# Editing a minibinder against RimI

The target was the ribosomal protein S18 acetylase RimI from Halobacteria.

Target sequence: MPDVTVRDATVDDVPAIRHVAERGWDAAYDDVLSRETIDAAMARWYSPEAVRAFVEREGAASLVAERDGEVVGYATGGLGDEETVTTLSAVYADPEHWGEGVGTALLDRFEQFCRKRGYDAFEIRVLAENRVGRSFYRSRGYDVVETGETDLFDERVRECLFRGRIE

Starting binder sequence: RRRRRLAPEAQEFLDRLRYLIRRGDIKTDNRAHAAVQRFRDSYLANNDDDDSEDDIEAILAYVAEFFMR

Folding the sequences together gives this model.
């Protein structure tokens, strides 16, 4: 049984990351968000240019998970400037690999990044209706520290803010 | 292509954008994106080359990463 391995992303990973994001967003949000909102997120946040930029960004984490030489997940975060709490901006796995430890491997590596950089904690914004994501973060022992509403493009949504402490 | 430093004017804009976002003055991706578009229009009017467009893309990437889910 091949193990999941995690490594830093490179620009060669951009197409694979975009593919995972598209599939992950459809699986998580197709029955929660309008198609217009999903399309806007893909166009604004997961364009080739946007993904390349966060892959090339210094001082933060851009990670891919591989299985059998295939990118099956990604995570990006660690955007911060002289703070002790950072943000995990996104983590997704290809739906065909859910339940196979991909998210765990990515989060373990992200927590390692946070520890090495001296962060005390990180935060994750999760849509309230993303049951799979909330369940995963609860299983990691992260705490909900805030709930509220925001606008995701032209759509009003409810969110939870999770916090993971770095030990 | 390698990551490069922003030109001074673009870096100053990014620093101010970061400040406004952290204060809560810019709360959404659409608000931040609109601010970048106004900057872009002025910036590229004076410096319409590949390096200047790369600066705008870097700033948009910051916005995307801060607001993405």
């Amino acid at each position: 049984m091949p193990d999941v391995t995690v490594r830093d992303a490179t620009v060669d990973d951009v197409p694979a990351i975009r593919h995972v994001a598209e599939r992950g967003w459809d699986a998580a949000y197709d029955d929660v968000l309008s198609r217009e909102t999903i399309d806007a997120a893909m166009a604004r946040w997961y364009s080739p240019e946007a993904v390349r930029a966060f892959v090339e960004r210094e001082g933060a984490a851009s990670l891919v998970a591989e299985r059998d030489g295939e990118v099956v997940g990604y995570a990006t975060g660690g955007l911060g400037d002289e703070e002790t709490v950072t943000t995990l901006s996104a983590v997704y796995a290809d739906p065909e690999h859910w339940g196979e430890g991909v998210g765990t491997a990515l989060l373990d590596r992200f927590e390692q990044f946070c520890r090495k950089r001296g962060y005390d904690a990180f935060e994750i914004r999760v849509l309230a209706e993303n049951r799979v994501g909330r369940s995963f973060y609860r299983s990691r022992g992260y705490d909900v520290v805030e709930t509220g509403e925001t606008d995701l493009f032209d759509e009003r949504v409810r969110e939870c803010l999770f916090r993971g402490r770095i030990e | 292509r390698r990551r490069r430093r922003l030109a001074p004017e673009a870096q100053e804009f990014l620093d101010r954008l970061r400040y406004l976002i952290r204060r809560g003055d810019i709360k959404t991706d659409n608000r931040a994106h609109a601010a970048v578009q106004r900057f872009r229009d002025s910036y590229l009017a004076n410096n319409d080359d590949d390096d200047s467009e790369d600066d705008i893309e870097a700033i948009l990437a910051y916005v995307a990463e801060f607001f993405m889910r």

All structures and binding effects described here were computed, not measured, and would need experiments to confirm them.

## 1. Binder positions 3 and 69

Versus the parent sequence, here the starting binder, methionine in place of Arg3 with glycine in place of Arg69 was predicted to bind far worse. Binder Arg3 had no lasting contact with the target. The terminal Arg69, however, had formed a salt bridge with target Glu159, lain against target Arg125 and Leu152, and hydrogen-bonded through its backbone to target Trp25, Tyr46 and Tyr92. The candidate could not be placed reliably on RimI. Losing Arg69 seemed the likelier cause, although the edits were not separated.

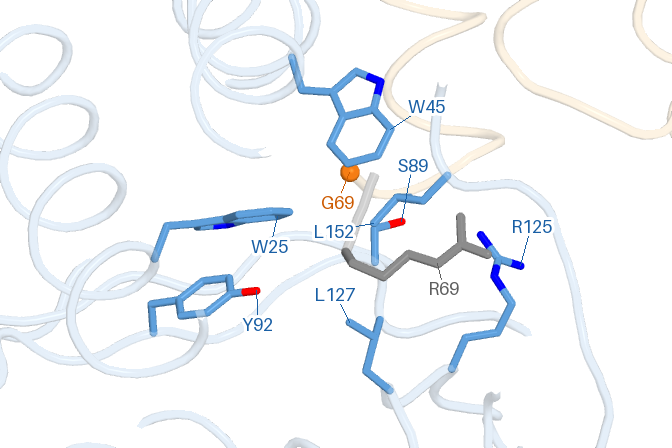
Glycine (new, orange) in place of Arg69 (old, gray), overlaid on the parent pose, with target residues in blue, including Trp25, Tyr92, Arg125 and Leu152. Each close-up shows one of several predicted models, with close polar atoms joined by dashes; the description keeps to bonds found in a majority of the models.

## 2. Binder positions 3 and 29

Methionine in place of Arg3 with asparagine in place of Asp29 was flagged for a large predicted loss of affinity. Asp29, in the binder's second helix, had made a salt bridge to target Arg44 and a hydrogen bond to target Trp45, while resting against that tryptophan and target Phe153. No dependable complex emerged. Asparagine has nearly the shape of aspartate but no charge, so the salt bridge may have mattered, though Met3 could not be cleared.

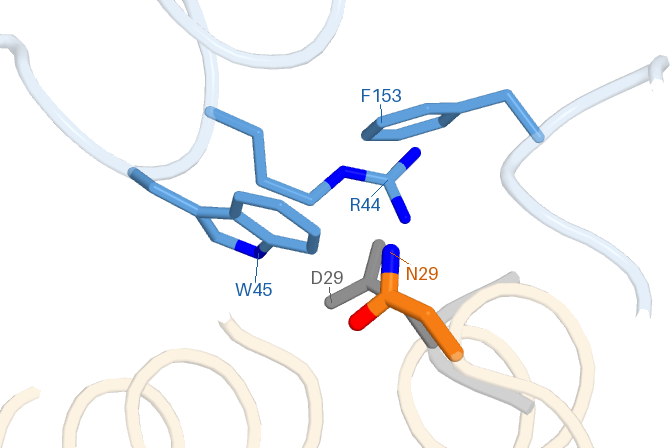
Asparagine in place of Asp29, with target Arg44, Trp45 and Phe153.

## 3. Binder position 61

With leucine in place of Ala61, the target was expected to find the binder an essentially unchanged partner. The alanine, in the third helix, had only grazed target Ala53, whereas leucine lay against target Ala53, Phe54 and Arg57. Elsewhere the binder gained contacts with target Thr150 and Asp151 but lost some with target Phe153 and Trp45. These changes may have cancelled out, and the edit was not kept.

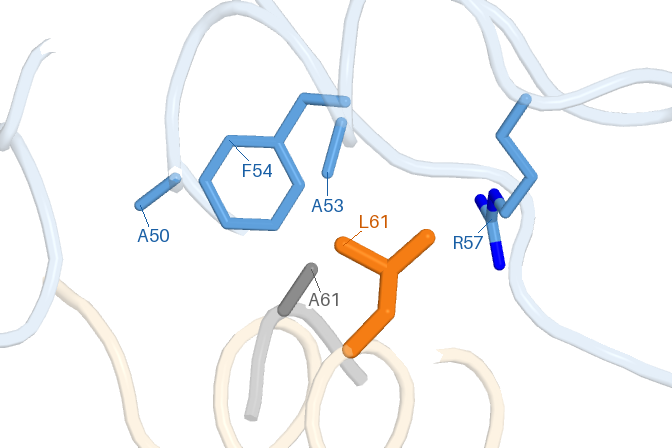
Leucine in place of Ala61, with target Ala50, Ala53, Phe54 and Arg57.

## 4. Binder position 29

Lysine in place of Asp29: a far worse binder, by prediction. The candidate had no trustworthy bound arrangement. The edit put a long, positive side chain where a short acid had paired with target Arg44, probably turning attraction into repulsion. As a lone edit, it showed that position 29 was sensitive in its own right.

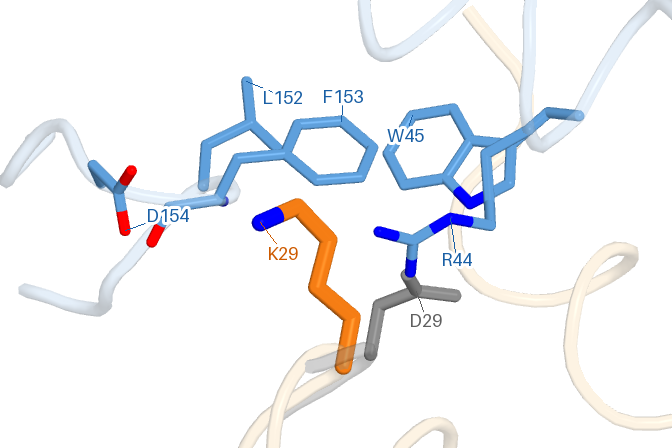
Lysine in place of Asp29, overlaid on the parent pose, with target Arg44, Trp45 and Phe153.

## 5. Binder position 65

Once proline was put in place of Glu65, the binder was predicted to bind the target better. The glutamate, late in the third helix, had formed a salt bridge with target Arg57 and a hydrogen bond with target Thr76. Proline gave up both, settled against target Phe54 and Leu79, and kept the backbone hydrogen bond to target Ser89. Proline often disrupts helices, but here its nonpolar ring or its constrained backbone apparently suited the site. This candidate became the parent sequence.

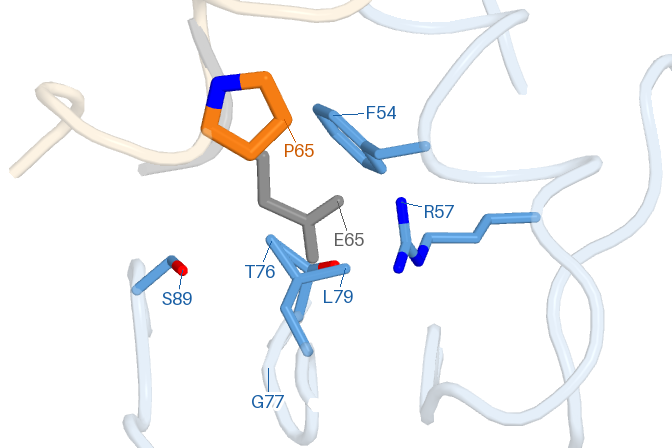
Proline in place of Glu65, with target Phe54, Arg57, Thr76, Leu79 and Ser89.

## 6. Binder position 61

Versus the parent sequence, which now carried Pro65, leucine in place of Ala61 was modelled as binding better. Alanine had scarcely reached target Glu49, Ala50 and Ala53, and the longer leucine rested on all three, although some contacts with target Arg44 and Trp45 were lost elsewhere. The same edit had been neutral alongside binder Glu65, so Pro65 may have changed how the leucine met this target helix. Leu61 was carried forward.

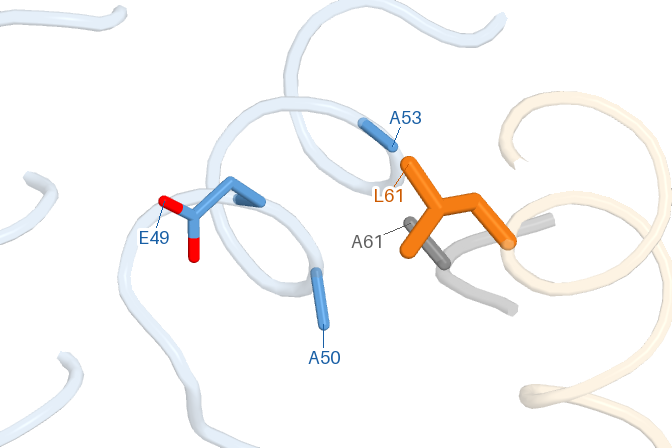
Leucine in place of Ala61, with target Glu49, Ala50 and Ala53.

## 7. Binder position 37

Alanine in place of Gln37 was flagged as making little difference to predicted affinity. Neither residue engaged the target steadily from this site in the second helix. Target Arg44 regained a hydrogen bond with binder Asn30 and lost its packing with binder Asp29, with no evident net effect. The parent sequence stayed as it was.

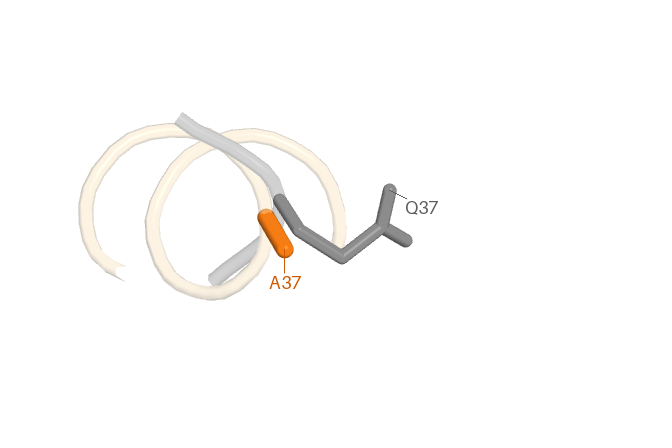
Alanine in place of Gln37, with no target residue close enough to draw.

## 8. Binder positions 2 and 18

With histidine in place of Arg2 and glutamate in place of Arg18, the target was expected to find the binder a tighter partner. The contacts did not explain this. Position 2 had no persistent partner before or after. Position 18, in the first helix, traded a salt bridge with target Asp81 for a like charge beside it, and binder Pro65 lost its packing against target Phe54 and Leu79. Neither edit could be credited alone, and both entered the parent sequence.

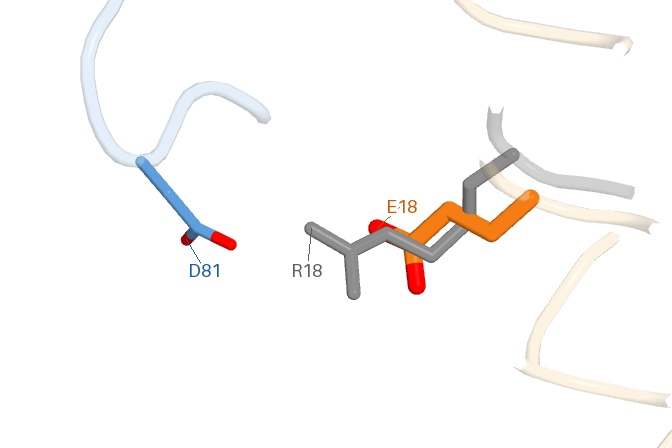
Glutamate in place of Arg18, with target Asp81.

## 9. Binder position 69

Leucine in place of Arg69: a far worse binder in the prediction. The arginine had stretched along target Trp25, Trp45, Arg125 and Leu152 while pairing with target Glu159. With leucine, no credible binding mode was found. A shorter, purely nonpolar side chain presumably could not supply that combination of reach and charge.

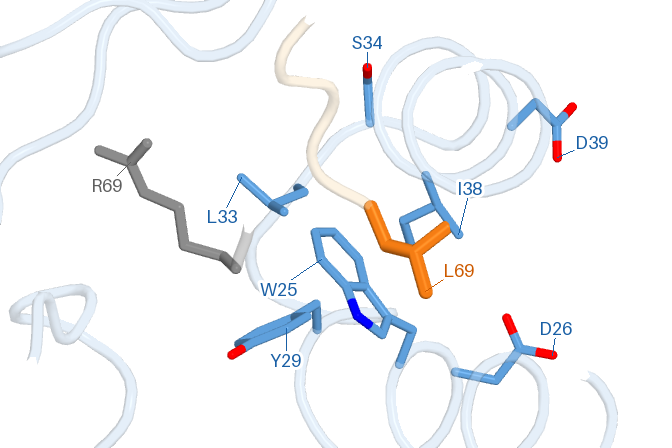
Leucine in place of Arg69, overlaid on the parent pose, with target Trp25, Asp26, Tyr29 and Leu33.

## 10. Binder positions 18 and 68

Once glycine was put in place of Glu18 and glutamine in place of Met68, the binder was predicted to bind far worse. Met68, in the binder's tail, had nestled among target Trp45, Tyr46, Phe54, Thr76 and Ser89, while binder Glu18 had merely sat near target Asp81. The candidate's placement was uncertain. A polar amide may have suited the aromatic pocket poorly, or glycine may have destabilized the first helix, or both.

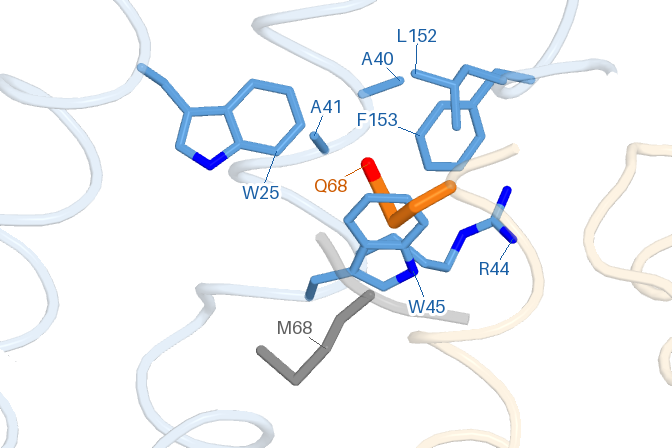
Glutamine in place of Met68, overlaid on the parent pose, with target Trp25, Arg44, Trp45 and Phe153.

## 11. Binder positions 30 and 69

Versus the parent sequence, isoleucine in place of Asn30 with tyrosine in place of Arg69 was computed to bind far worse. Isoleucine, in the second helix, still touched target Phe153 but lost asparagine's hydrogen bonds to that residue's backbone and to target Asp154. Tyrosine kept arginine's packing and added target Leu127, yet offered target Glu159 only a hydrogen bond and lost the backbone bond to target Trp25. Extra packing apparently did not repay the polar losses, though either edit could have been responsible.

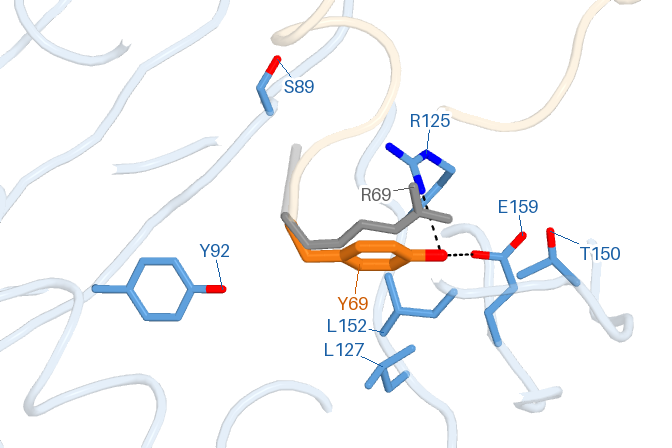
Tyrosine in place of Arg69, with target Tyr92, Arg125, Leu127, Leu152 and Glu159.

## 12. Binder positions 64 and 68

Methionine in place of Ala64 with phenylalanine in place of Met68 was flagged for a large drop in computed affinity. Binder Ala64, in the third helix, had only brushed target Arg44 and Trp45, and Met68 had occupied the neighbouring aromatic pocket. No convincing complex was obtained. Both edits added bulk, and phenylalanine is less flexible than methionine, so crowding at either site was plausible.

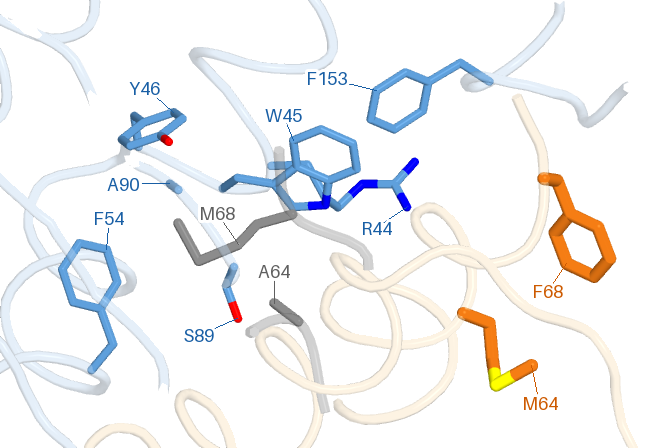
Phenylalanine in place of Met68 and methionine in place of Ala64, overlaid on the parent pose, with target Arg44, Trp45, Tyr46 and Phe54.

## 13. Binder position 54

With glutamate in place of Asp54, the target was expected to find the binder much the same partner. This third-helix position made no sustained contact with RimI in either form. The edit preserved the charge and added only a methylene group, which probably left the interface little to respond to. It was not retained.

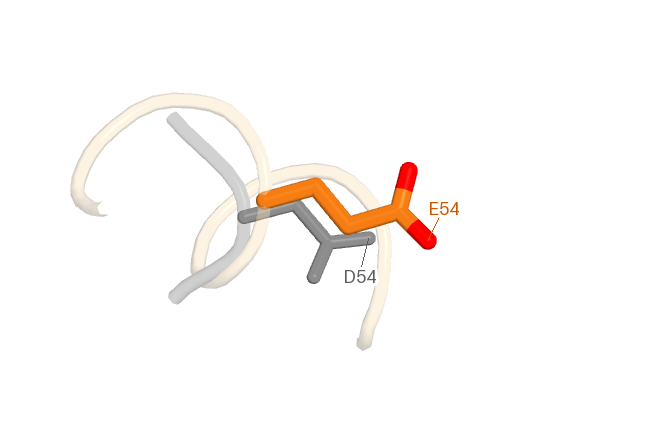
Glutamate in place of Asp54, with no target residue near enough to show.

## 14. Binder position 31

Glutamate in place of Arg31: no appreciable change in predicted binding. Neither side chain held on to the target from this second-helix site, which may explain why reversing the charge was tolerated. Next door, binder Asn30 lost its hydrogen bond to target Asp154, suggesting that this bond was dispensable. The parent sequence kept Arg31.

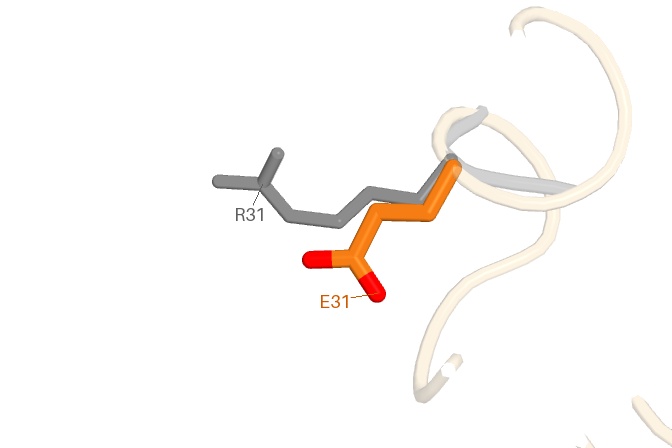
Glutamate in place of Arg31, with no target residue within drawing range.

## 15. Binder positions 1 and 30

Once valine was put in place of Arg1 and glutamine in place of Asn30, the binder was predicted to bind about equally well. Valine gave up only glancing contacts with target Arg52 and Glu56. Glutamine lost the bond to target Asp154 but still lay against target Phe153 and hydrogen-bonded to its backbone, so the longer amide appeared to preserve what mattered. Neither edit was adopted.

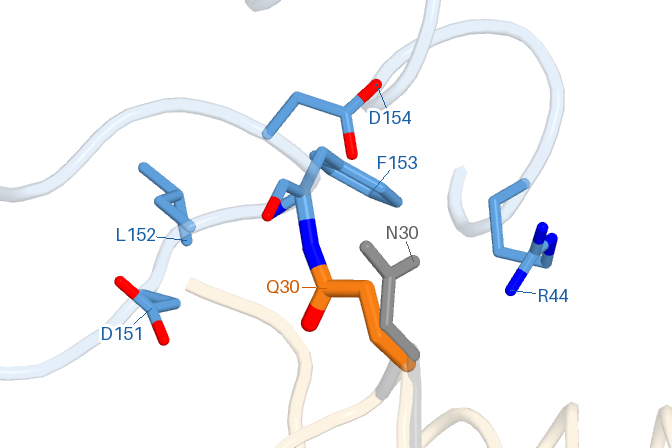
Glutamine in place of Asn30, with target Arg44, Phe153 and Asp154.

## 16. Binder position 30

Versus the parent sequence, valine in place of Asn30 was predicted to bind far worse. The candidate found no well-defined seat on the target. Valine's side chain cannot hydrogen-bond to the backbone of target Phe153, as asparagine and glutamine both had, and its branching near the main chain is unfavorable in helices. Either feature could have contributed, and the isoleucine of candidate 11 shared both.

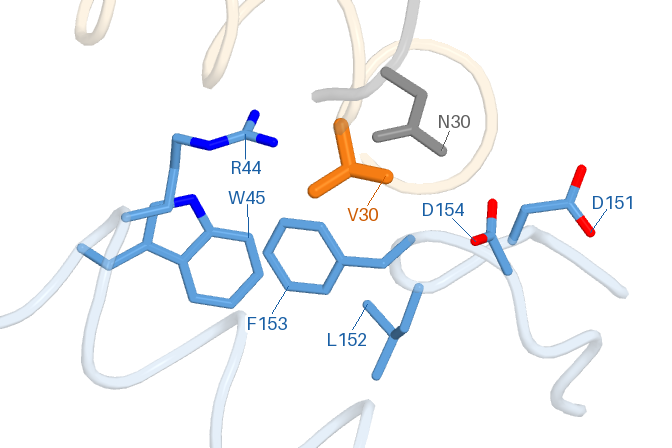
Valine in place of Asn30, overlaid on the parent pose, with target Arg44, Trp45, Phe153 and Asp154.

## 17. Binder position 38

Lysine in place of Arg38 was flagged as roughly neutral for modelled affinity. One long, positive side chain replaced another in the second helix, and neither had a regular partner on the target. With no interaction evidently gained or lost, the parent sequence stood.

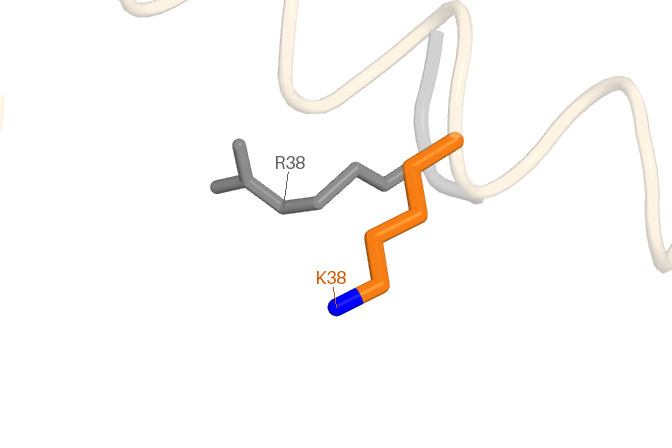
Lysine in place of Arg38, with no target residue close enough to appear.

## 18. Binder position 66

With tyrosine in place of Phe66, the target was expected to find the binder a far looser partner. The phenylalanine, near the end of the third helix, had leaned on target Leu79 and made a backbone hydrogen bond to target Arg125. Tyrosine adds only a hydroxyl, yet the complex could no longer be modelled with confidence. That group may have lacked room or a polar partner.

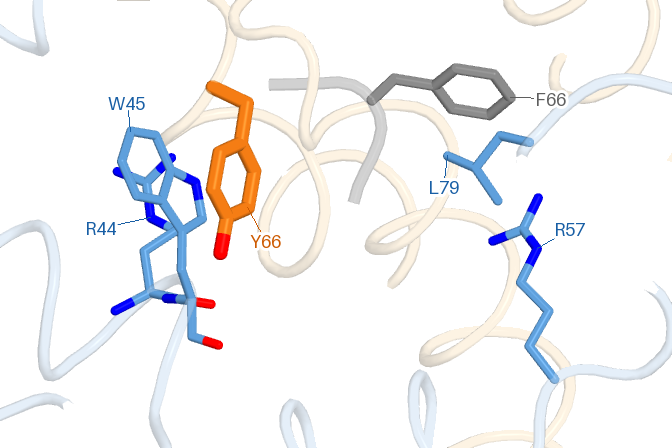
Tyrosine in place of Phe66, overlaid on the parent pose, with target Arg44, Trp45, Arg57 and Leu79.

## 19. Binder positions 28 and 65

Aspartate in place of Thr28 with aspartate in place of Pro65: a far worse binder, as computed. The loop threonine had hardly touched target Thr150 and Asp151, and its replacement set one negative charge against another at Asp151. Binder Asp65 gained a salt bridge with target Arg57 and a further hydrogen bond to target Ser89, but binder Leu61 lost its hold on target Glu49 and Ala50. Repulsion, the loss of proline, or both may have outweighed the new contacts.

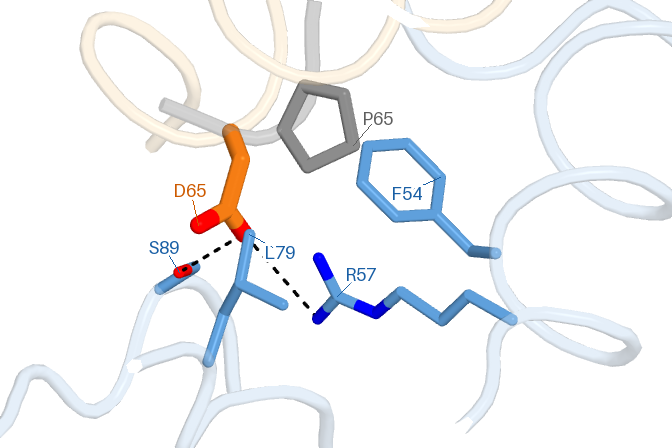
Aspartate in place of Pro65, with target Phe54, Arg57, Leu79 and Ser89.

## What RimI asked of a binder

The best design overall was candidate 8, which was predicted to bind far better than the start and had a confidently modelled interface. It carried histidine in place of Arg2, glutamate in place of Arg18, leucine in place of Ala61 and proline in place of Glu65.

Final binder sequence: RHRRRLAPEAQEFLDRLEYLIRRGDIKTDNRAHAAVQRFRDSYLANNDDDDSEDDIEAILLYVAPFFMR

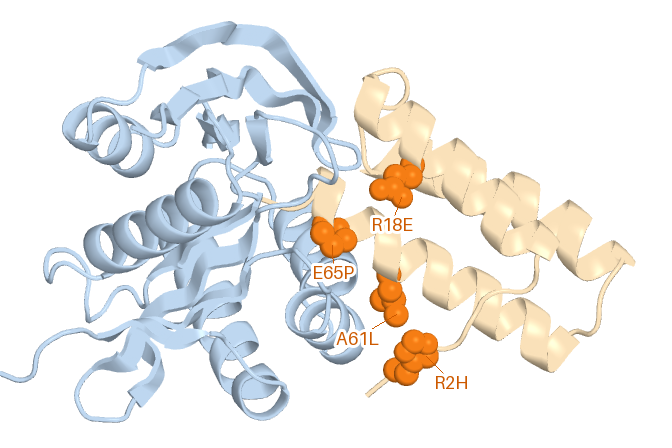
The whole final complex, with the target pale blue, the binder pale orange and the side chains that differ from the start as orange spheres.

The predictions favored keeping two anchoring regions. At the binder's C-terminal end, position 69 called for a long, positive arginine that reached target Glu159 and lay along target Trp25, Trp45, Arg125 and Leu152. Position 66 favored phenylalanine against target Leu79. A flexible, nonpolar methionine at 68 fitted among target Trp45, Tyr46 and Phe54, although its replacements were tried only alongside other edits. In the binder's second helix, the predictions favored aspartate at 29, facing target Arg44 and Trp45, and an amide at 30, either asparagine or glutamine, bonded to the backbone of target Phe153.

The predicted gains came from proline at binder position 65, from leucine at 61 once that proline was present, and from the unexplained pairing of His2 with Glu18. Binder positions 1, 31, 37, 38 and 54 had little or no target contact and tolerated the edits tried.

The predictions argued against lysine at binder position 29, valine at 30, tyrosine at 66 and leucine at 69, each of which was very costly alone. Less directly, paired edits warned against removing the charge at 29 or 69, putting isoleucine at 30, making 68 polar, enlarging 64 and 68 together, or placing acids at 28 and 65.